The target was the DUF4269 domain-containing protein from Thalassospira.

Target sequence: MNQPVMDWPESLMPDAFRGLDVLRSVSTRGQKAAGLLLQHGIWNELAGFDPIVAGTFPINLDVVGSDVDILCYCPDVDGFESRVQTSFGYLDGFGLHHRPATQHVGSAIVVRFVLDDLPVEIFATGTPSQSQFGFRHMLVEARVIALLGERFASDIRQLKRGGVKTEPAFARLLKLGGDPYIALDGLYELGPDALRDRVMTAINP

Starting minibinder sequence: MTKDERIEKEVEKFLVKYQKKQGFDEEAALDFANNFIENYLPDVIEYLEIMEGKIPSLEDGIKDFYEDVFVPTYFGH

In silico complex, binder last:
Amino acid sequence: MNQPVMDWPESLMPDAFRGLDVLRSVSTRGQKAAGLLLQHGIWNELAGFDPIVAGTFPINLDVVGSDVDILCYCPDVDGFESRVQTSFGYLDGFGLHHRPATQHVGSAIVVRFVLDDLPVEIFATGTPSQSQFGFRHMLVEARVIALLGERFASDIRQLKRGGVKTEPAFARLLKLGGDPYIALDGLYELGPDALRDRVMTAINP
Amino acid sequence: MTKDERIEKEVEKFLVKYQKKQGFDEEAALDFANNFIENYLPDVIEYLEIMEGKIPSLEDGIKDFYEDVFVPTYFGH
Repeated sequence: MNQPVMDWPESLMPDAFRGLDVLRSVSTRGQKAAGLLLQHGIWNELAGFDPIVAGTFPINLDVVGSDVDILCYCPDVDGFESRVQTSFGYLDGFGLHHRPATQHVGSAIVVRFVLDDLPVEIFATGTPSQSQFGFRHMLVEARVIALLGERFASDIRQLKRGGVKTEPAFARLLKLGGDPYIALDGLYELGPDALRDRVMTAINP
Repeated sequence: MTKDERIEKEVEKFLVKYQKKQGFDEEAALDFANNFIENYLPDVIEYLEIMEGKIPSLEDGIKDFYEDVFVPTYFGH
């Protein structure tokens, strides 16, 4: 007899974070960010590169000075670089640089610029955007917040205002062992019950 | 001490300092550093070879790898 498989609700599945609607729904800052990305043509120019806004804005964990992070998929580096230089090269603070590949870390293109006072970073690599570690981390973070509630999110924001990075902040509050960035990714494959047990044990030892 | 052993020690030193800034105690920071080294030391060594002559010191190269290669790979930021 098959047991039902407990999965995440649709609002915590990867597809729920595609597009700009999640930004509009989570905060006034997210609404402004989505508006700027559309107003300046950023979102339309990235349409061919599987763009996903990730990081802290889509999950209401941004603090003063946070970047808007956009993940892109670019199997053709030259095509991506040419498009970005042509379309975004005039923007304030524009920078573009390549990172070399190493054994476990693929090469990437990082693009930065500023829209009004909003820093934007685009991270493009040869992995589809939904499969990138940055997306996986955001999804884990959203799921932990859904399980533990707004008090937990508030505690994370307070650590971040004190200068702690997001993933170390999660690792501190959840008592994760190992490098915080590696450890947080290790939670990605857990279903709701398994993740709840892990995080509830950390909060109530 | 070999070049790789020197790199490993400097990676440990950097990461312990980095994680203590994040609020972890010495024992936790050492555990985190060892976990990273176990998984990514070859990548650090490779990166330093690729970037030879472009980064002024071993410490700067390790910092550049962790903060500008490893961390962004996991976050997009």

All structures and effects on binding described here are a model's computed estimates, not measurements.

The first candidate carried Y66K, with the starting design as the reference, meaning the best design so far. In the binder's third helix, Y66 hydrogen-bonded to target D179 and lay against target Y181. Once the mutation was made, the binder was predicted to grip the target far more loosely than the reference did. The complex could not be modelled reliably, so the lysine's contacts were unknown. A positive charge might seem a good partner for an aspartate, but a flexible lysine probably could not replace a rigid ring holding a hydroxyl in position.

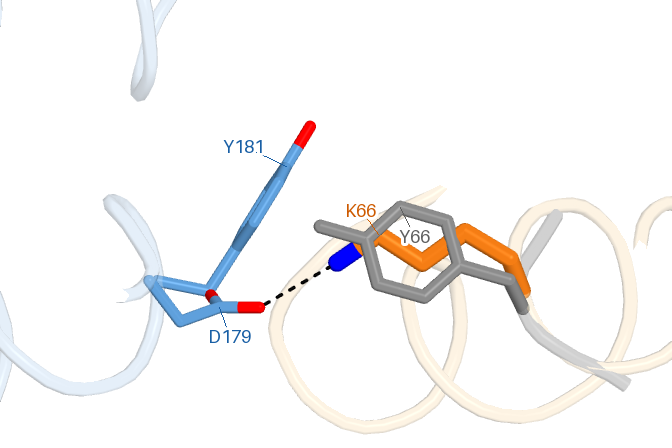
Binder mutation Y66K is shown with the old side chain in gray, the new one in orange, and target D179 and Y181 in blue. Each close-up shows one of several predicted models, with close polar atoms joined by dashes; the discussion ignores those that don't recur across predictions.

Y66S replaced the same tyrosine, the partner of target D179 and Y181, with a small hydroxyl-bearing residue. Predicted affinity went sharply down. Serine made no lasting contact with the target, and the binder shifted: its M51 met target P100, while its Q19, D31 and F32 lost contacts with target P180, G178 and G177, respectively. A hydroxyl was apparently of little use without the ring's reach and surface.

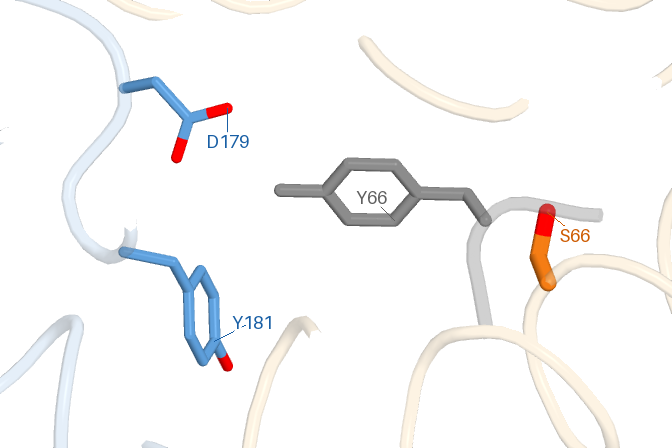
Binder mutation Y66S is shown beside target D179 and Y181.

F36A removed a ring in the binder's second helix that rested against target D179. Introduced into the reference, it produced a loss in predicted binding. Alanine still touched D179, but nearby contacts changed. Binder Y40 came away from target H104 and V105, and binder D43 traded its packing against target Q103 for V105. The phenylalanine may therefore have served partly to position its neighbours.

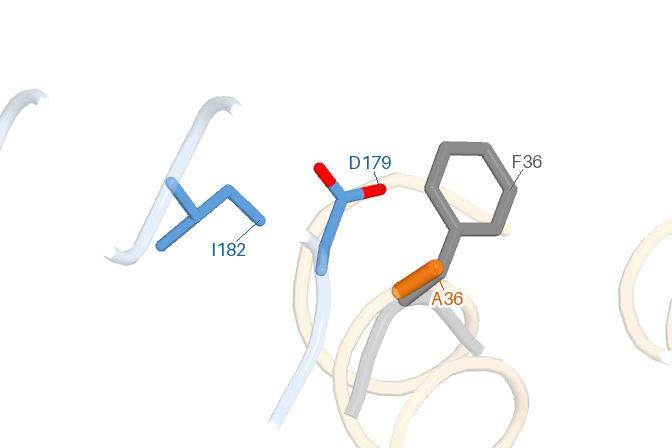
Binder mutation F36A appears with target D179 and I182.

Y66N put an amide in place of the tyrosine that bonded to target D179 and leaned on target Y181. Modelled binding was far weaker than the reference's, and no dependable arrangement of the complex emerged. Asparagine can donate a hydrogen bond, as can lysine and serine, so the shared outcome suggested that this site also needed the shape of the aromatic ring.

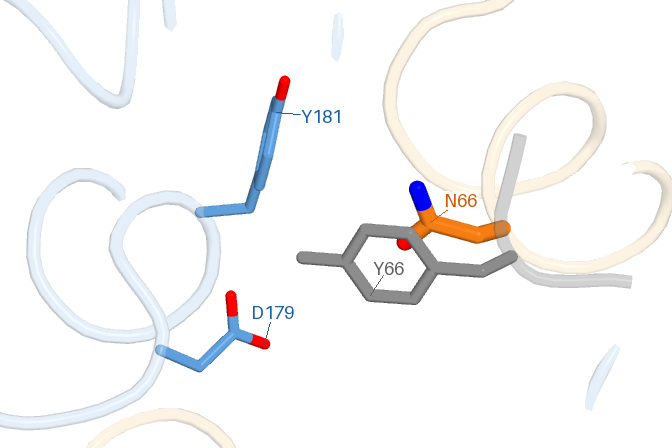
Target D179 and Y181 are drawn around binder mutation Y66N.

D43N changed an acid in the second helix to its amide. Binder D43 nestled against the target loop from T102 to H104, hydrogen-bonding to T102 and H104 and to the backbone of Q103 and H104. With this mutation, the binder was expected to hold the target much less tightly than the reference. Its placement was too uncertain to read new contacts. Asparagine keeps the size of aspartate but removes the charge and turns an acceptor into a donor, which likely mismatched the loop.

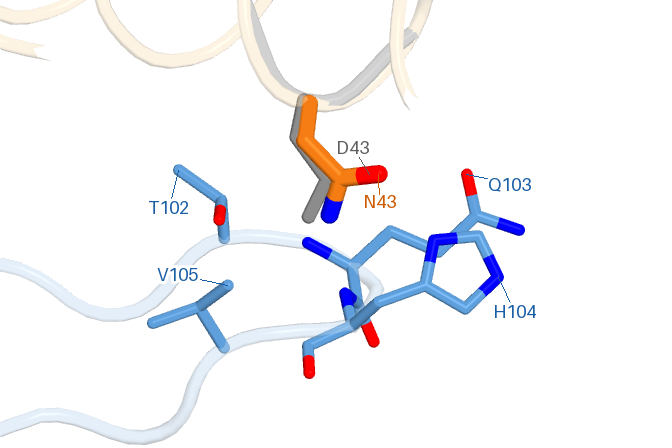
Binder mutation D43N is laid onto the reference's pose beside target T102, Q103, H104 and V105.

F24I altered the loop after the binder's first helix, where F24 sat among target P168, A171, R172 and P180. The affinity prediction fell steeply, and the model could not settle on a bound structure. Isoleucine is also hydrophobic, but it is shorter and branches near the backbone, so it probably could not cover this patch as a flat ring did.

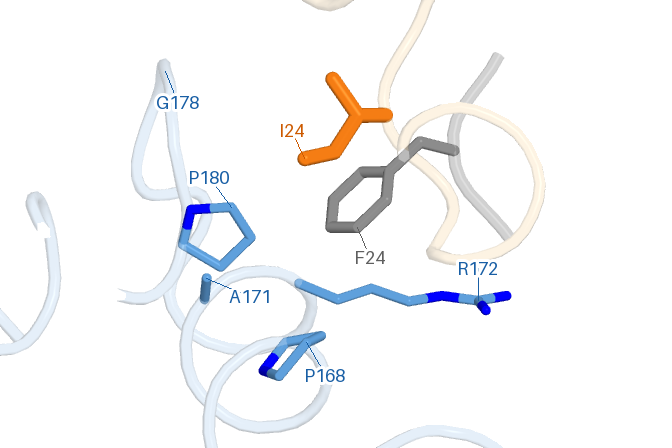
Binder mutation F24I is shown among target P168, A171, R172, G178 and P180.

F70Y added a hydroxyl to a third-helix ring that lay against target D179, Y181 and I182. Placed in the reference, it brought a large loss in computed binding. There was no trustworthy structure to inspect. One plausible reading is that the ring's tip had neither room for an extra oxygen nor a well-placed partner for it.

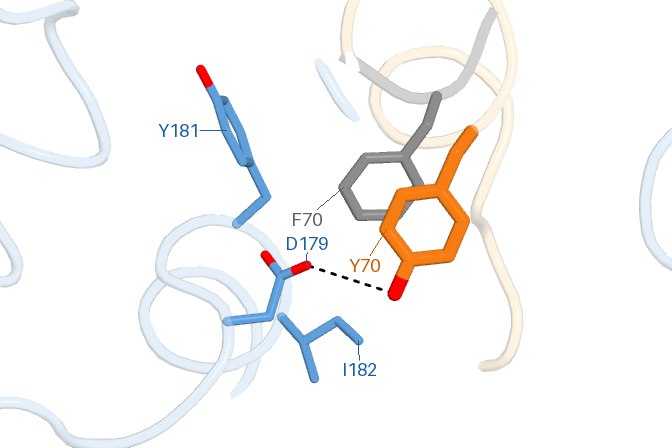
Binder mutation F70Y appears beside target D179, Y181 and I182.

F75Y made the same chemical change in the binder's C-terminal loop, where F75 touched target E167. Predicted binding afterward was far weaker than the reference's. The candidate could not be placed with confidence, leaving no evidence of a hydrogen bond to the glutamate. The longer side chain may have crowded an already tight spot.

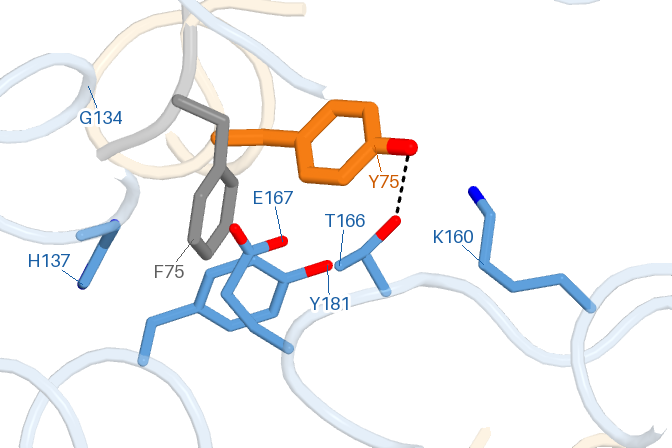
Binder mutation F75Y is drawn with target G134, H137, K160, T166, E167 and Y181.

Y47F took the hydroxyl off a second-helix tyrosine that rested on target P100. Once it was gone, the modelled grip was far looser than that of the reference, and the binding geometry was unresolved. The original contacts did not explain this, since phenylalanine kept the ring and the hydroxyl had shown no bond to the target.

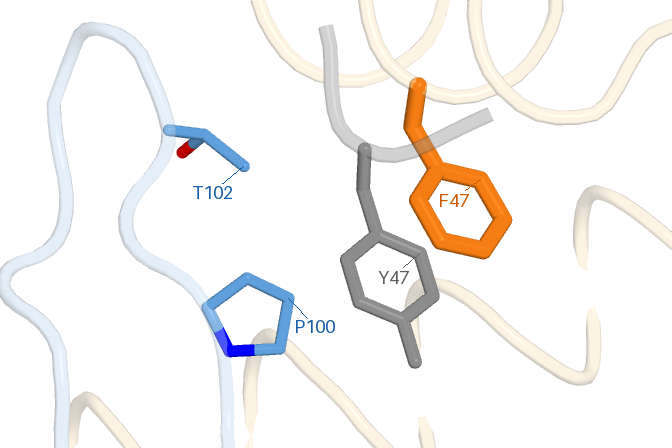
Target P100 and T102 are shown next to binder mutation Y47F.

D43H put an imidazole ring in place of the aspartate that bonded to the target's T102 to H104 loop. Computed affinity dropped far below the reference's, with no reliable picture of the complex. Histidine is bulkier and usually neutral, so, like asparagine, it presumably could not reproduce the bonds of a compact carboxylate.

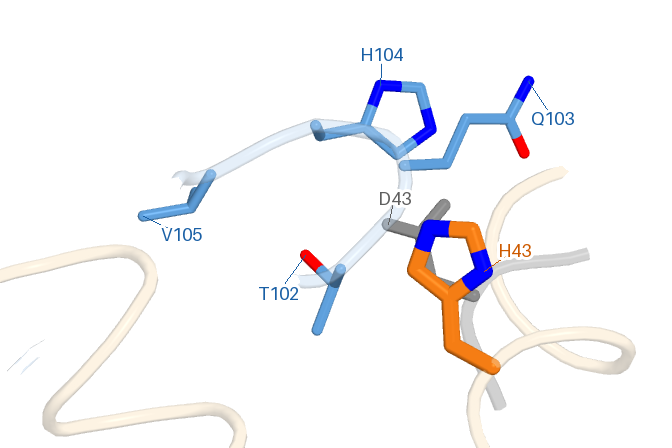
Binder mutation D43H appears with target T102, Q103, H104 and V105.

E46Y replaced a second-helix glutamate that lay against target T102 and hydrogen-bonded to the backbone of target Q103. Introducing it into the reference caused a heavy loss in predicted binding. Where the tyrosine would sit remained uncertain. A stiff ring was probably unable to reach the backbone in the way the flexible acid had.

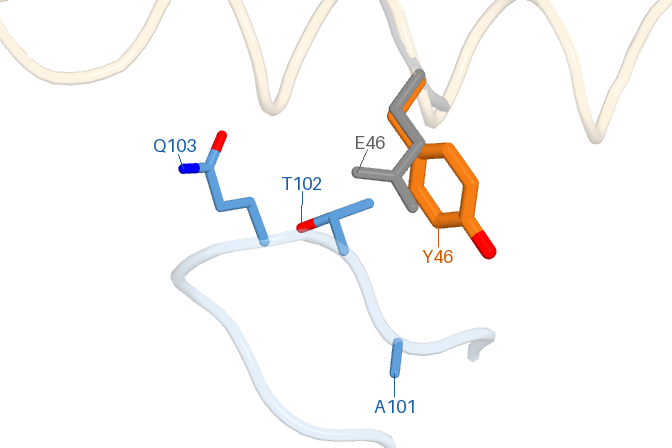
Binder mutation E46Y is overlaid on the reference's pose with target A101, T102 and Q103.

D31Q lengthened and neutralized a residue early in the second helix, where D31 hydrogen-bonded to the backbone of target G178. Binding was predicted to be much weaker, and the model gave no firm placement. The backbone bond may have depended on the short reach and charge of aspartate. The starting design remained the reference, with none of the mutations so far retained.

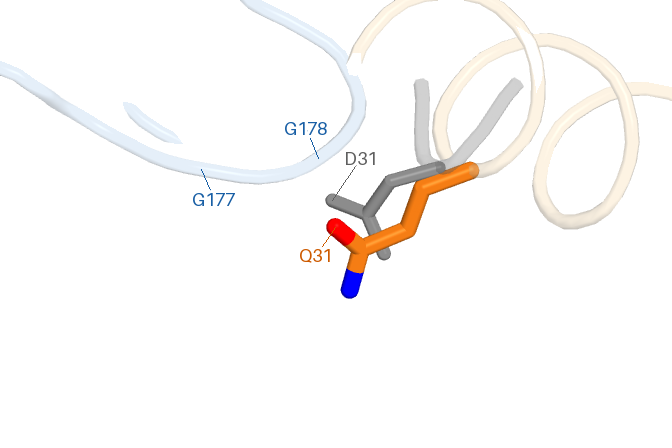
Binder mutation D31Q is shown near target G177 and G178.

F75G removed the side chain that touched target E167 from the binder's C-terminal loop. With this mutation, the binder was predicted to grip the target far more tightly than the reference did. Glycine only grazed target G134 and E167, while elsewhere binder Q22 gained packing against target K165. Taken with the tyrosine result, this suggested that a ring here cost more in crowding than it returned in contact. Glycine's backbone freedom may also have helped the tail settle. F75G was kept, and this candidate became the reference.

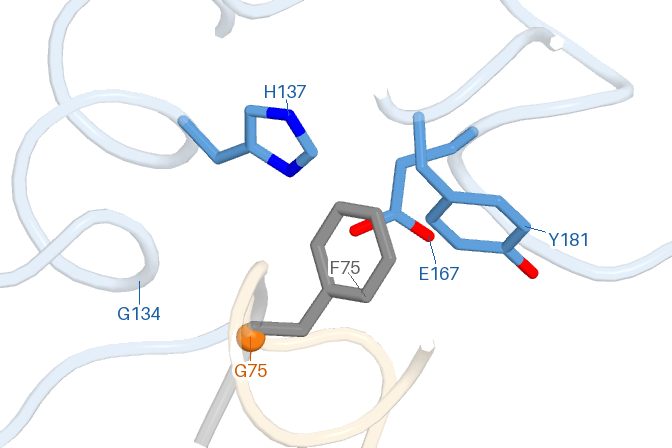
Binder mutation F75G is drawn with target G134, H137, E167 and Y181.

Y40L, made on top of F75G, replaced a second-helix tyrosine that spanned target H104, V105 and I182. Predicted affinity moved steeply downward. Leucine reached only H104. The backbone of binder H77 gained hydrogen bonding to target T166, but binder T73 lost its backbone bond to target G134, and binder Q22 and Y74 lost packing against target K165 and D185, respectively. The tyrosine's span between separate target segments seemed to steady the wider interface.

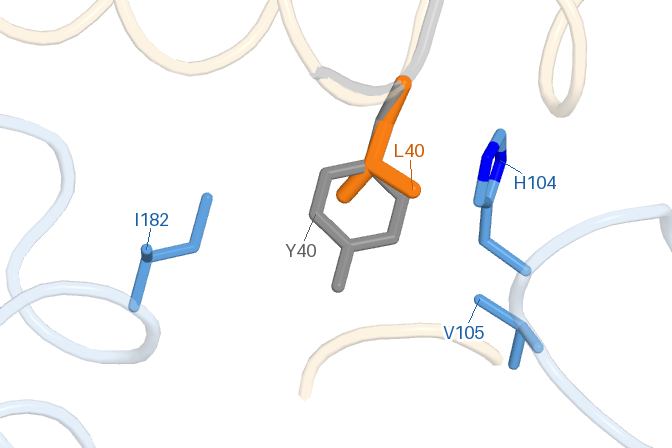
Binder mutation Y40L appears beside target H104, V105 and I182.

D43Q offered a longer amide in place of the aspartate bonded to target T102, Q103 and H104. Added to the reference, it produced a large loss in modelled binding. Glutamine merely rested against H104, without the aspartate's hydrogen bonds. Binder E46 picked up contacts with target Q103 and H104, but binder N35 lost its bond to the backbone of target D179, and binder F24 left target A171. As with asparagine and histidine, the likely cause was the missing short, charged acceptor.

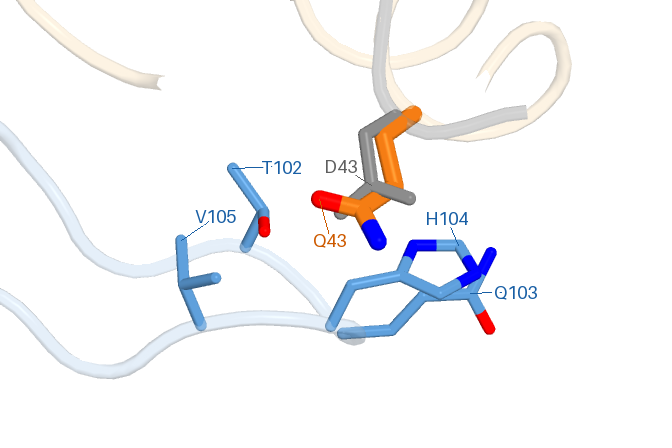
Target T102, Q103, H104 and V105 are drawn around binder mutation D43Q.

F24V put a small branched residue where the binder's loop phenylalanine had covered target P168, A171, R172 and P180. Computed binding was far weaker than the reference's. Valine kept no consistent contact with the target, and the first helix suffered too: binder Q19 lost target P180, and binder Q22 lost both its hydrogen bond and its packing with target K165. Together with the isoleucine result, this pointed to the ring as an anchor for that part of the binder.

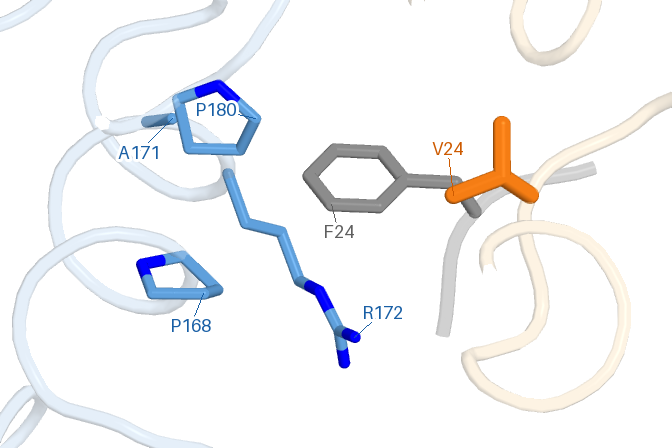
Binder mutation F24V is shown among target P168, A171, R172 and P180.

N35L exchanged a second-helix amide for a nonpolar side chain of similar shape. Binder N35 had touched target G178 and hydrogen-bonded to the backbone of target D179. After the exchange, the expected hold on the target was much looser than the reference's. Leucine still touched G178 but could not make the bond. Binder D31 also lost its bond to the G178 backbone, and binder T73 came off target F133. This stretch of target backbone appeared to need a polar partner.

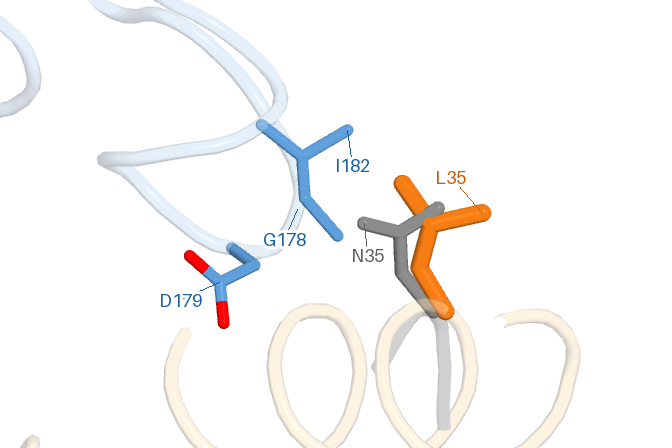
Binder mutation N35L appears with target G178, D179 and I182.

F32A trimmed a second-helix ring that lay along target G177, G178, D179 and P180. Introduced into the reference, it produced a gain in predicted binding. Alanine only brushed G178, D179 and P180, and no new contact elsewhere accounted for the gain. The smaller residue may have let the helix sit more comfortably against the target's glycine-rich turn. F32A was kept alongside F75G.

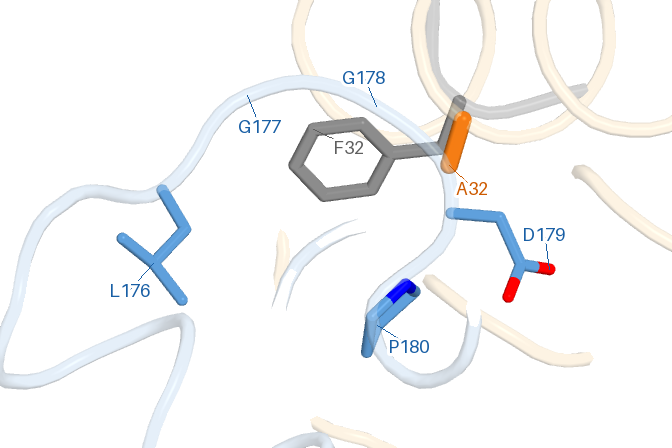
Binder mutation F32A is drawn with target L176, G177, G178, D179 and P180.

The best design overall thus carried F32A and F75G. It was predicted to bind far better than the starting design, and its interface was modelled with confidence.

Final sequence: MTKDERIEKEVEKFLVKYQKKQGFDEEAALDAANNFIENYLPDVIEYLEIMEGKIPSLEDGIKDFYEDVFVPTYGGH

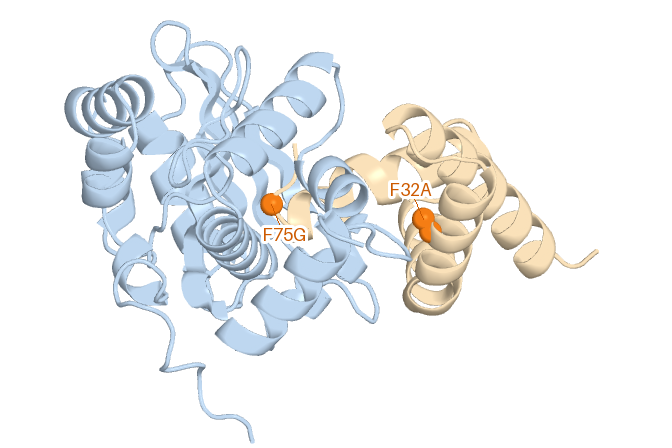
The whole final complex is shown with the target in pale blue, the binder in pale orange, and the changed positions, F32A and F75G, as orange spheres.

Against this target, the predictions favored aromatic residues at specific binder positions: F24 on the patch formed by target P168, A171, R172 and P180, Y40 bridging target H104, V105 and I182, Y66 bonding to target D179, and F70 against target D179, Y181 and I182. Binder F36 and Y47 were also preferred to their replacements, for less evident reasons. Along the target's loops, the predictions favored precisely matched polar groups, with binder D31 and N35 at the backbone of target G178 and D179, and the carboxylates of binder D43 and E46 at target T102 to H104. Binder Q22 and the stretch from V71 to Y74 also lined the interface, but were never varied.

At binder positions 32 and 75, the predictions favored very small residues, alanine and glycine, even though the original rings touched the target. They disfavored shrinking the anchoring rings, replacing the loop-facing acids with neutral residues, making position 35 nonpolar, and treating phenylalanine and tyrosine as interchangeable.